The target is a TonB C-terminal domain-containing protein from Flavobacteriaceae.

Target sequence: MNKKSVLQEVDTIINFTSVDASPTFNACKDIIDKEAKSNCFRTQLYKQVSVQLAKHRLVAKNPVDEMIQLEVIINSKGEIAIKKIESSSLIRENIIGLDSILNLSVKALPKIFPAIKRGIPVTTLYKLPIQIQVK

Starting minibinder sequence: QFIAIQLGNGKVAIMRNGQPFLFVADDEDELEEELEEFEEEIEELEFEDEEEREEFREFVRWFRRRLRRRRRRR

This is the structural model for those sequences.
């Protein structure tokens, strides 16, 4: 096995759907079924991001019904970070500091078990679509 | 002010002053049913005053109506 091939597996961002085992929160560690474990990850990520977001004051100037896309990286050490936030100027102007609050919220998440491919911890990208709705 | 953060068809966090109310359902029909049941439990929650309780109840009802409208438009 050459070093370049091994490095690409560890440092390369692998599609979330192409791994042998998904990233795993501690609450999901005992789930055996691959699909159930992946669903548990999605649910836990959503729940924990929501808990962190709730600690911040989000104030919308006007009614909002907008979709944003969070590109979340889970590296081979299990650290979670935002790679990119795709949001409209409309929502950015409506909710001041939204990007900062999202980044802080994700940084506050614990380390988790990283994804596994061929027995090796790998870096994965997960797209988290969030609909934000304010009356 | 209340904010709903929705992930996919069946997951929503409804945010109020540092406390999320988390709902996880299999689809939007089940989510709406859970929110209907939640409306009955709002009476048991602690609020600073009754005006805020009523505003929260109205927000939950508003969100439920939006769930129903989005499904019909698909």
């Amino acid at each position: 096995m050459n070093k370049k091939s091994v490095l690409q597996e560890v440092d390369t961002i692998i599609n979330f759907t192409s791994v042998d085992a998904s990233p795993t929160f501690n609450a999901c560690k005992d789930i055996i079924d691959k699909e159930a474990k992946s669903n548990c990850f999605r649910t836990q990520l959503y729940k924990q991001v929501s808990v962190q977001l709730a600690k911040h004051r989000l104030v919308a100037k006007n009614p909002v019904d907008e979709m944003i896309q969070l590109e979340v990286i889970i590296n081979s050490k299990g650290e979670i970070a935002i790679k990119k936030i795709e949001s409209s100027s409309l929502i950015r102007e409506n909710i001041i500091g939204l990007d900062s609050i999202l980044n802080l919220s994700v940084k506050a998440l614990p380390k988790i078990f990283p994804a596994i491919k061929r027995g090796i911890p790998v870096t994965t990208l997960y797209k988290l679509p969030i609909q934000i709705q304010v009356k | 002010q209340f904010i709903a953060i929705q992930l996919g068809n069946g997951k929503v966090a409804i945010m109020r002053n540092g406390q999320p109310f988390l709902f996880v359902a299999d689809d939007e029909d089940e989510l709406e049913e859970e929110l209907e049941e939640f409306e009955e439990e709002i009476e048991e929650l602690e609020f600073e005053d009754e005006e805020e309780r009523e505003e929260f109840r109205e927000f939950v009802r508003w969100f439920r109506r939006r769930l129903r409208r989005r499904r019909r438009r698909r």

Every structure and binding effect described here is computed, and however credible, none has been measured.

The first design carries methionine in place of Gly18 and glutamate in place of Phe59, and predicted binding is greatly reduced. The binder's Gly18, in a loop, only grazes the target's Ala54, while Phe59, in the second helix, lies against the target's Lys135. The variant cannot be placed on the target with confidence. Losing either a flexible glycine or an aromatic packing surface could be responsible.

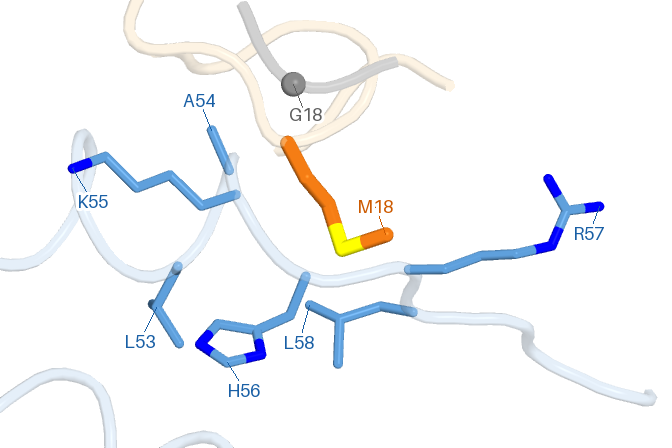
Methionine in place of Gly18, laid onto the earlier pose near the target's Ala54 and Arg57, with the old residue gray, the new orange and the target's residues blue. Only one of the repeated predictions is pictured each time, with dashes for its possible hydrogen bonds; the text follows the consensus of the predictions, so the two can differ.

With tyrosine in place of Leu22 and threonine in place of Val24, predicted affinity falls. In the starting design these third-strand residues rest on the target's helix, Leu22 on Lys47 and Val24 on Thr43. Tyrosine merely brushes Lys47, Ser50 and Val51, and threonine keeps no stable contact, suggesting that this surface prefers nonpolar partners. The binder's Gln6 and Arg66 also lose hydrogen bonds to the target's Gln133.

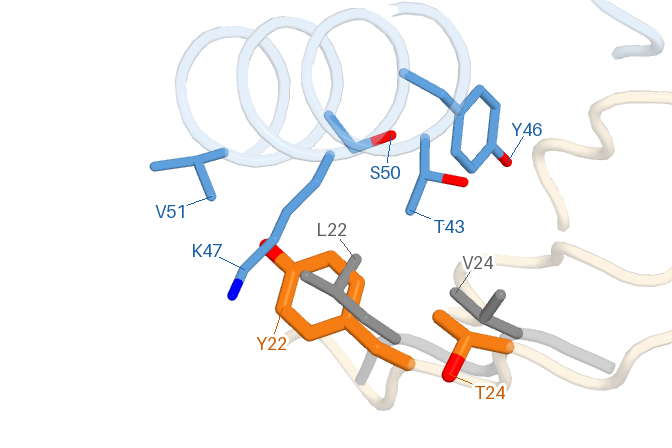
Tyrosine in place of Leu22 and threonine in place of Val24, beside the target's Thr43, Lys47 and Val51.

Leucine in place of Phe2, together with phenylalanine in place of Arg66, makes the modelled interaction much weaker, and no reliable pose emerges. The binder's Phe2 hardly reaches the target, but Arg66, in the second helix, forms a salt bridge with the target's Asp65 and a hydrogen bond to its Gln133. Phenylalanine can make neither, although Phe2 may also matter to the binder's fold.

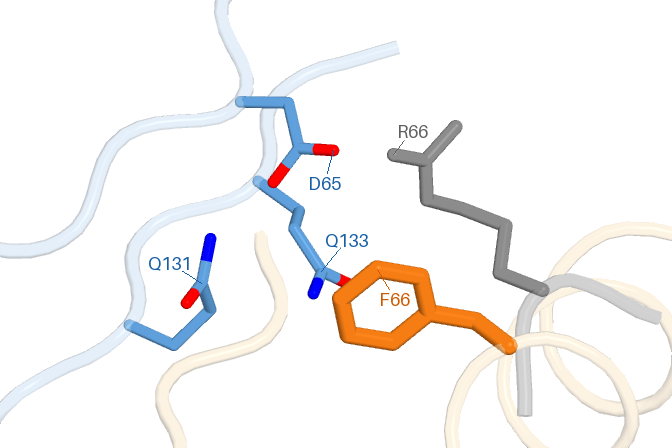
Phenylalanine in place of Arg66, near the target's Asp65, Gln131 and Gln133.

The next design has aspartate in place of Asn17 and phenylalanine in place of Val24. Predicted binding is greatly improved, and this becomes the running best. Where valine met the target's Thr43, the larger ring lies on Lys47 and Val51, whose hydrocarbon portions suit an aromatic face. In the loop, where asparagine had no lasting contact, Asp17 just reaches the target's positively charged Arg57.

Elsewhere, the binder's Gln1, Ile5 and Leu7 gain packing on the target's Ala60, Leu58 and Val49, respectively. The binder's Lys11 leaves Thr43, Leu22 leaves Lys47, and Gln6 loses its hydrogen bond to Gln133. Neither mutation can be credited alone, and both are carried forward.

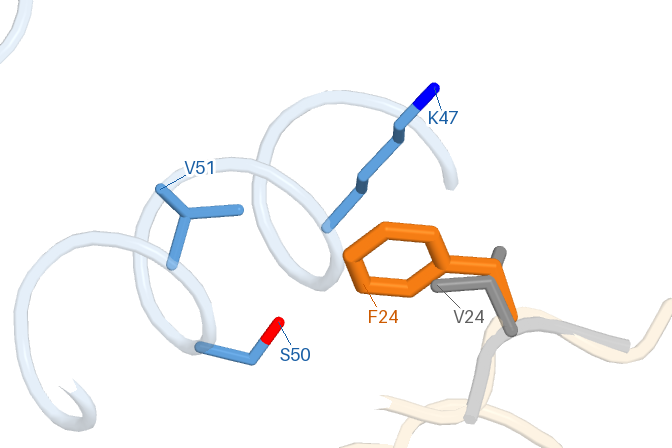
Phenylalanine in place of Val24 beside the target's Lys47, Ser50 and Val51, with the old binder laid onto the new pose.

Asparagine in place of Gln1 and proline in place of Leu22 give a design far inferior by the score to the running best. The shorter amide at the binder's N-terminus still hydrogen-bonds to the backbone of the target's Ala60 but no longer reaches Val134. Proline keeps leucine's contact with the target's Ala54, loses Val51 and may distort the third strand. Although the binder's Ile3 gains packing, Leu7, Met15 and Phe24 all lose some against the target's helix.

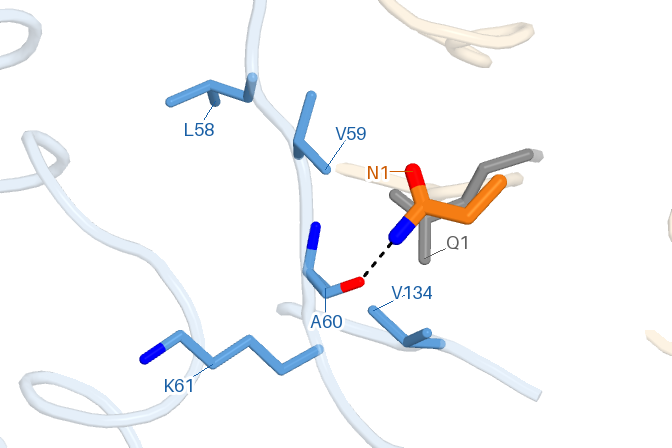
Asparagine in place of Gln1, near the target's Val59, Ala60 and Val134.

When proline in place of Leu22 is paired with arginine in place of Glu58, predicted affinity again falls steeply. This time proline holds neither of leucine's partners on the target, Val51 and Ala54. The binder's helical Glu58 only skims the target's Lys135, and arginine, which shares lysine's charge, makes no consistent contact. The repeated loss points toward the proline without isolating it.

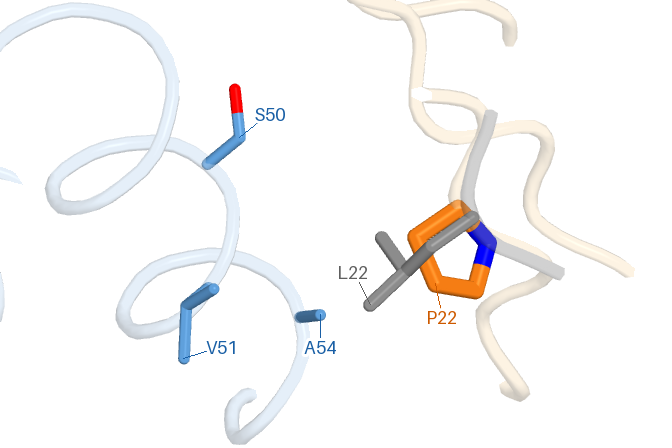
Proline in place of Leu22, facing the target's Ser50, Val51 and Ala54.

With asparagine in place of Gln1 and leucine in place of Ala13, predicted binding is essentially unchanged, and the running best stands. Asparagine retains the hydrogen bond to the target's Ala60 but gives up packing there and on Val134. In the second strand, leucine settles on the target's Leu53 and Ala54, where alanine scarcely reached Ala54. The binder's Met15 shifts from Ala54 to Leu58, which Ile5 leaves. Gains and losses may cancel.

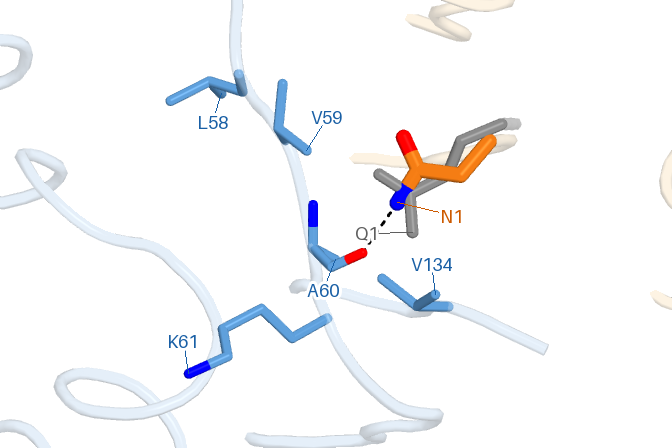
Asparagine in place of Gln1, with the target's Leu58, Ala60 and Val134.

Combining asparagine in place of Gln1 with glutamate in place of Gln19 leaves the modelled interaction far weaker. Asparagine again keeps its hydrogen bond while losing packing on the target's Ala60 and Val134. Third-strand position 19 has no persistent target contact with either side chain. Since the same asparagine is tolerated alongside Leu13, the contacts do not explain so large a drop.

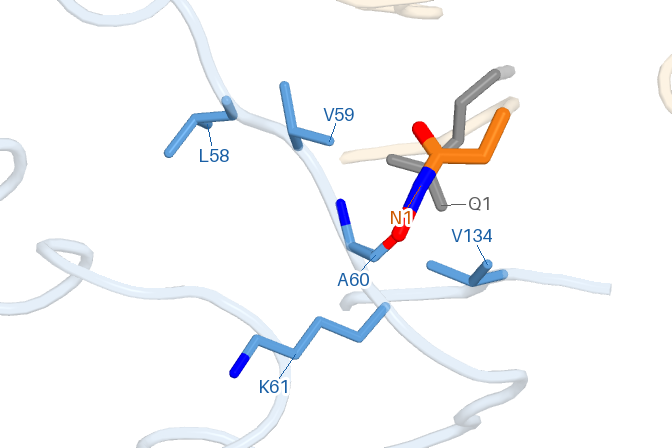
Asparagine in place of Gln1, next to the target's Ala60, Lys61 and Val134.

Proline in place of Ala4 and valine in place of Lys11 sharply reduce predicted binding, leaving no trustworthy pose. The binder's Ala4 pairs backbone to backbone with the target's Gln133, joining the first strand to the target's sheet. Proline lacks an amide hydrogen and probably disrupts that pairing. Valine may also be too short to reproduce the packing of Lys11 on the target's Tyr46.

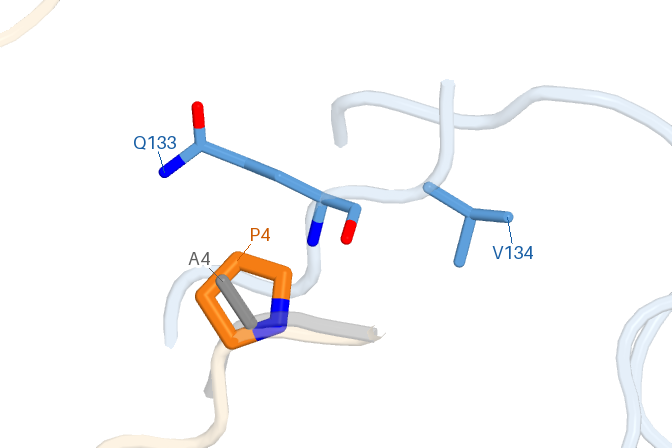
Proline in place of Ala4, laid onto the earlier pose beside the target's Gln133 and Val134.

A design with glycine in place of Leu7 and phenylalanine in place of Trp62 is far inferior by the score, and its position on the target is uncertain. The binder's Leu7, in the first strand, nestles among the target's Tyr46, Val49, Ser50, Leu128 and Ile130, a largely hydrophobic pocket that glycine would leave empty. Trp62, in the second helix, covers the target's Gln133 and Lys135, and phenylalanine offers them less surface.

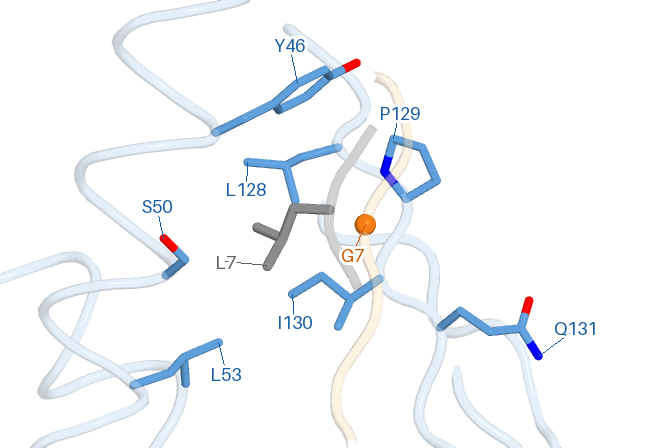
Glycine in place of Leu7, laid onto the earlier pose near the target's Tyr46, Ser50, Leu128 and Ile130.

Predicted affinity falls a long way with arginine in place of Ala4 and methionine in place of Lys11. Methionine, like lysine, lies on the target's Tyr46. Arginine preserves the backbone pairing with the target's Gln133 and adds packing and a further hydrogen bond there, while the binder's Phe2 gains a backbone bond to Lys135. However, the binder's Phe63 and Arg66 lose Gln133, and Trp62 loses Lys135. The long side chain may be displacing the second helix.

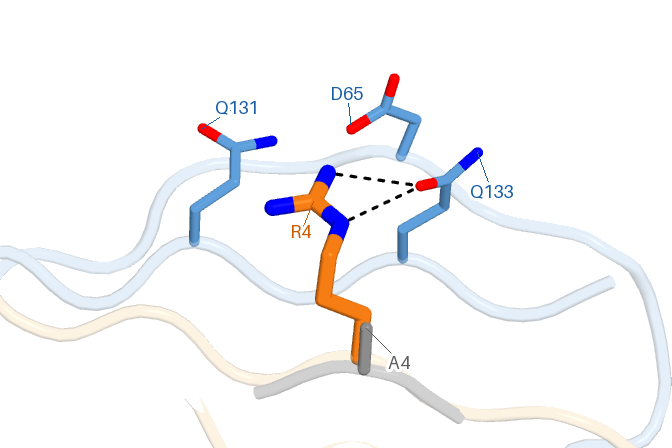
Arginine in place of Ala4, near the target's Asp65, Gln131 and Gln133.

Serine in place of Gln1 and isoleucine in place of Phe63 greatly weaken the modelled interaction, and no dependable pose is found. Serine is probably too short to span the target's Ala60 and Val134 as glutamine does. In the second helix, isoleucine removes the flat ring that rests on the target's Gln133. The two effects cannot be separated.

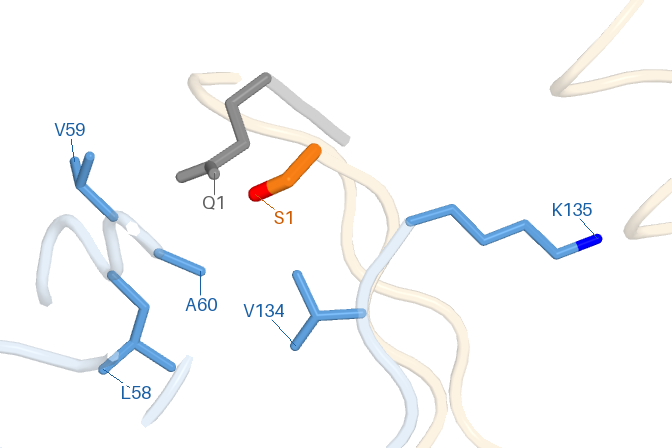
Serine in place of Gln1, with the target's Ala60, Val134 and Lys135.

With isoleucine in place of both Leu7 and Lys11, predicted binding is improved, and the pair joins the running best. Ile7 stays among the target's Tyr46, Val49, Ser50 and Ile130, though it no longer meets Leu128. Ile11, in the second strand, keeps Tyr46 and adds the target's Lys47. Isoleucine favors strands, and removing a positive charge near Lys47 may help, but neither argument suffices alone, since valine and methionine at position 11 appear in designs that lose ground.

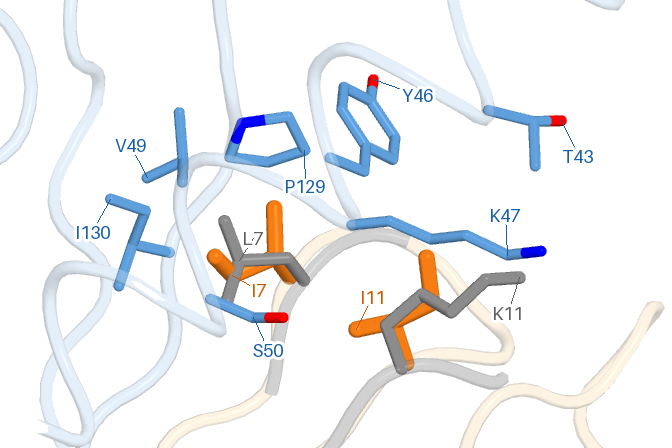
Isoleucine in place of Leu7 and of Lys11, against the target's Tyr46, Lys47, Val49 and Ile130.

Glutamate in place of Asp17 and alanine in place of Leu22 make predicted affinity fall sharply. In the running best, the binder's Asp17 has a backbone hydrogen bond with the target's Arg57, whereas glutamate, despite its equal charge, only grazes that residue. Alanine loses leucine's packing on the target's Val51, presumably for lack of reach.

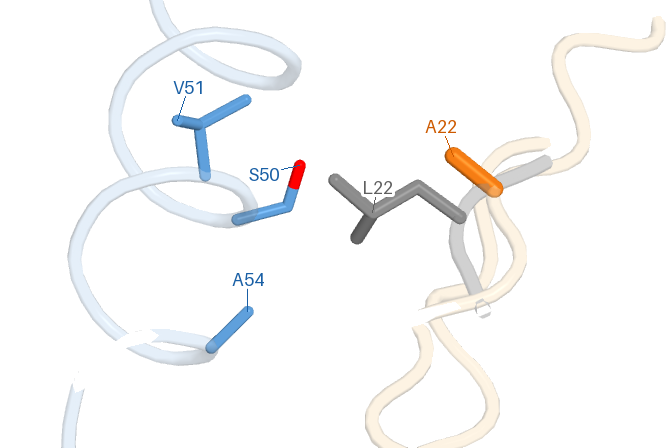
Alanine in place of Leu22, opposite the target's Ser50, Val51 and Ala54.

The design bearing leucine in place of Ala4 and serine in place of Arg70 is inferior by the score. Leucine maintains the backbone pairing and adds packing on the target's Gln133, but the binder's Met15 comes away from the target's Ala54. In the second helix, serine loses the faint contact of Arg70 with Gln133. As with arginine, extra contact from position 4 brings no net gain, though either mutation could account for the decline.

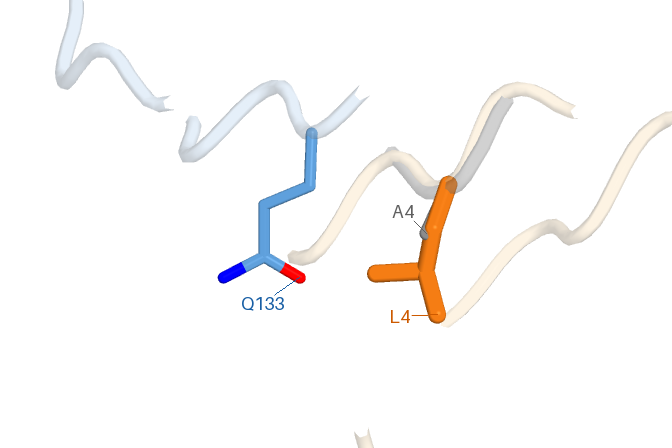
Leucine in place of Ala4, beside the target's Gln133.

Predicted binding is much reduced by serine in place of Ile7 with threonine in place of Arg70. Serine touches the target's Tyr46 and hydrogen-bonds to Ser50 but abandons Val49 and Ile130. The binder's Ile5 also loses the target's Leu58, and Gly8 loses its backbone bond to Pro129. Threonine forfeits only a marginal contact with Gln133, so the underfilled pocket is the likelier cause, consistent with the glycine design.

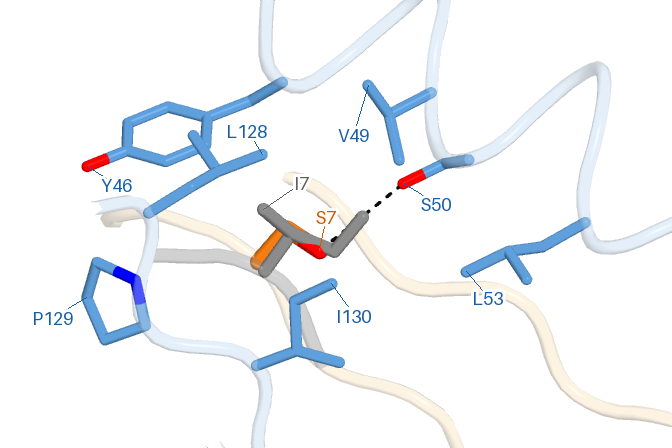
Serine in place of Ile7, among the target's Tyr46, Val49, Ser50 and Ile130.

The modelled interaction gets much weaker with isoleucine in place of both Met15 and Phe24. Position 15, in the second strand, still rests on the target's Ala54, and position 24 on Lys47, so the contacts leave the loss unexplained. A compact, branched side chain may fit these surfaces less well than a flexible methionine or a broad ring.

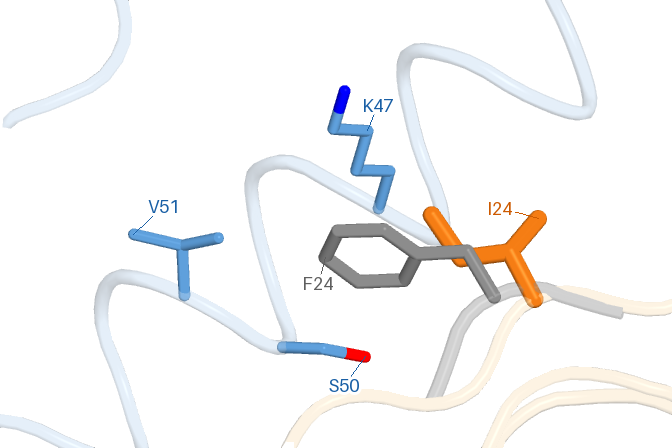
Isoleucine in place of Phe24, near the target's Lys47, Ser50 and Val51.

Proline in place of Gln6 and asparagine in place of Asp17 cause a large fall in predicted affinity, with no confidently placed complex. The backbone of the binder's Gln6 pairs with the target's Gln131, and proline probably breaks this strand pairing, as suspected at position 4. Asparagine also removes the negative charge beside the target's Arg57, although the starting design binds in the model with asparagine there.

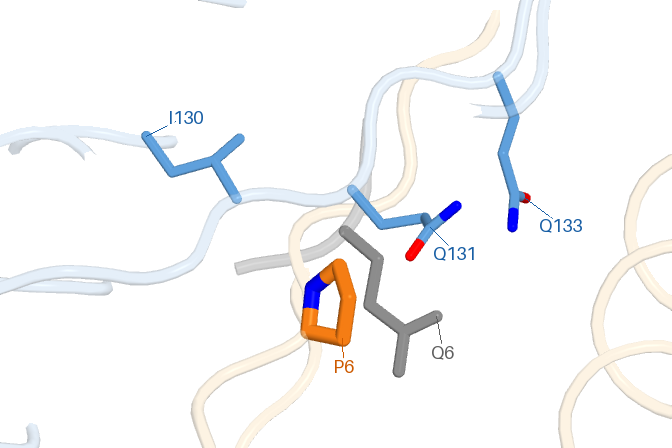
Proline in place of Gln6, alongside the target's Ile130, Gln131 and Gln133.

The best design overall carries isoleucine in place of Leu7 and Lys11, aspartate in place of Asn17 and phenylalanine in place of Val24. It is far superior by the score to the start, and its predicted interface is confident.

Final sequence: QFIAIQIGNGIVAIMRDGQPFLFFADDEDELEEELEEFEEEIEELEFEDEEEREEFREFVRWFRRRLRRRRRRR

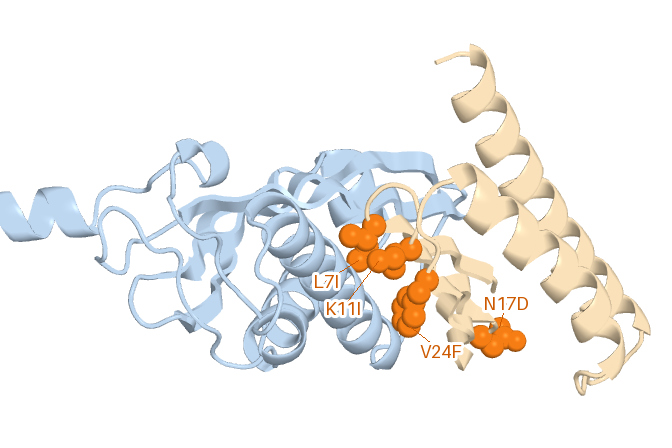
The whole final complex, with the target pale blue, the binder pale orange and the side chains that differ from the start as orange spheres.

For this target, the predictions favor a binder that extends its sheet, with the backbone of binder positions 4, 6 and 8 bonding to the target's Gln133, Gln131 and Pro129. Alanine is preferred at position 4. Position 7 needs a branched hydrophobic side chain for the pocket around the target's Tyr46, Val49 and Ile130, while Ile3 and Ile5 cover its Leu58. The target's helix is best met by the binder's nonpolar Ile11, Met15, Pro20 and Leu22 and aromatic Phe24.

At the margins, the predictions favor Gln1 against the target's Ala60 and Val134, and Asp17 by its Arg57. In the binder's second helix they retain aromatic Phe59, Trp62 and Phe63 over the target's Gln133 and Lys135, with Arg66 opposite Asp65. They disfavor proline at positions 4, 6 and 22, bulk at position 4, and small or polar residues at positions 7, 22 and 24. Because mutations are tested in pairs, each single-position preference remains an inference.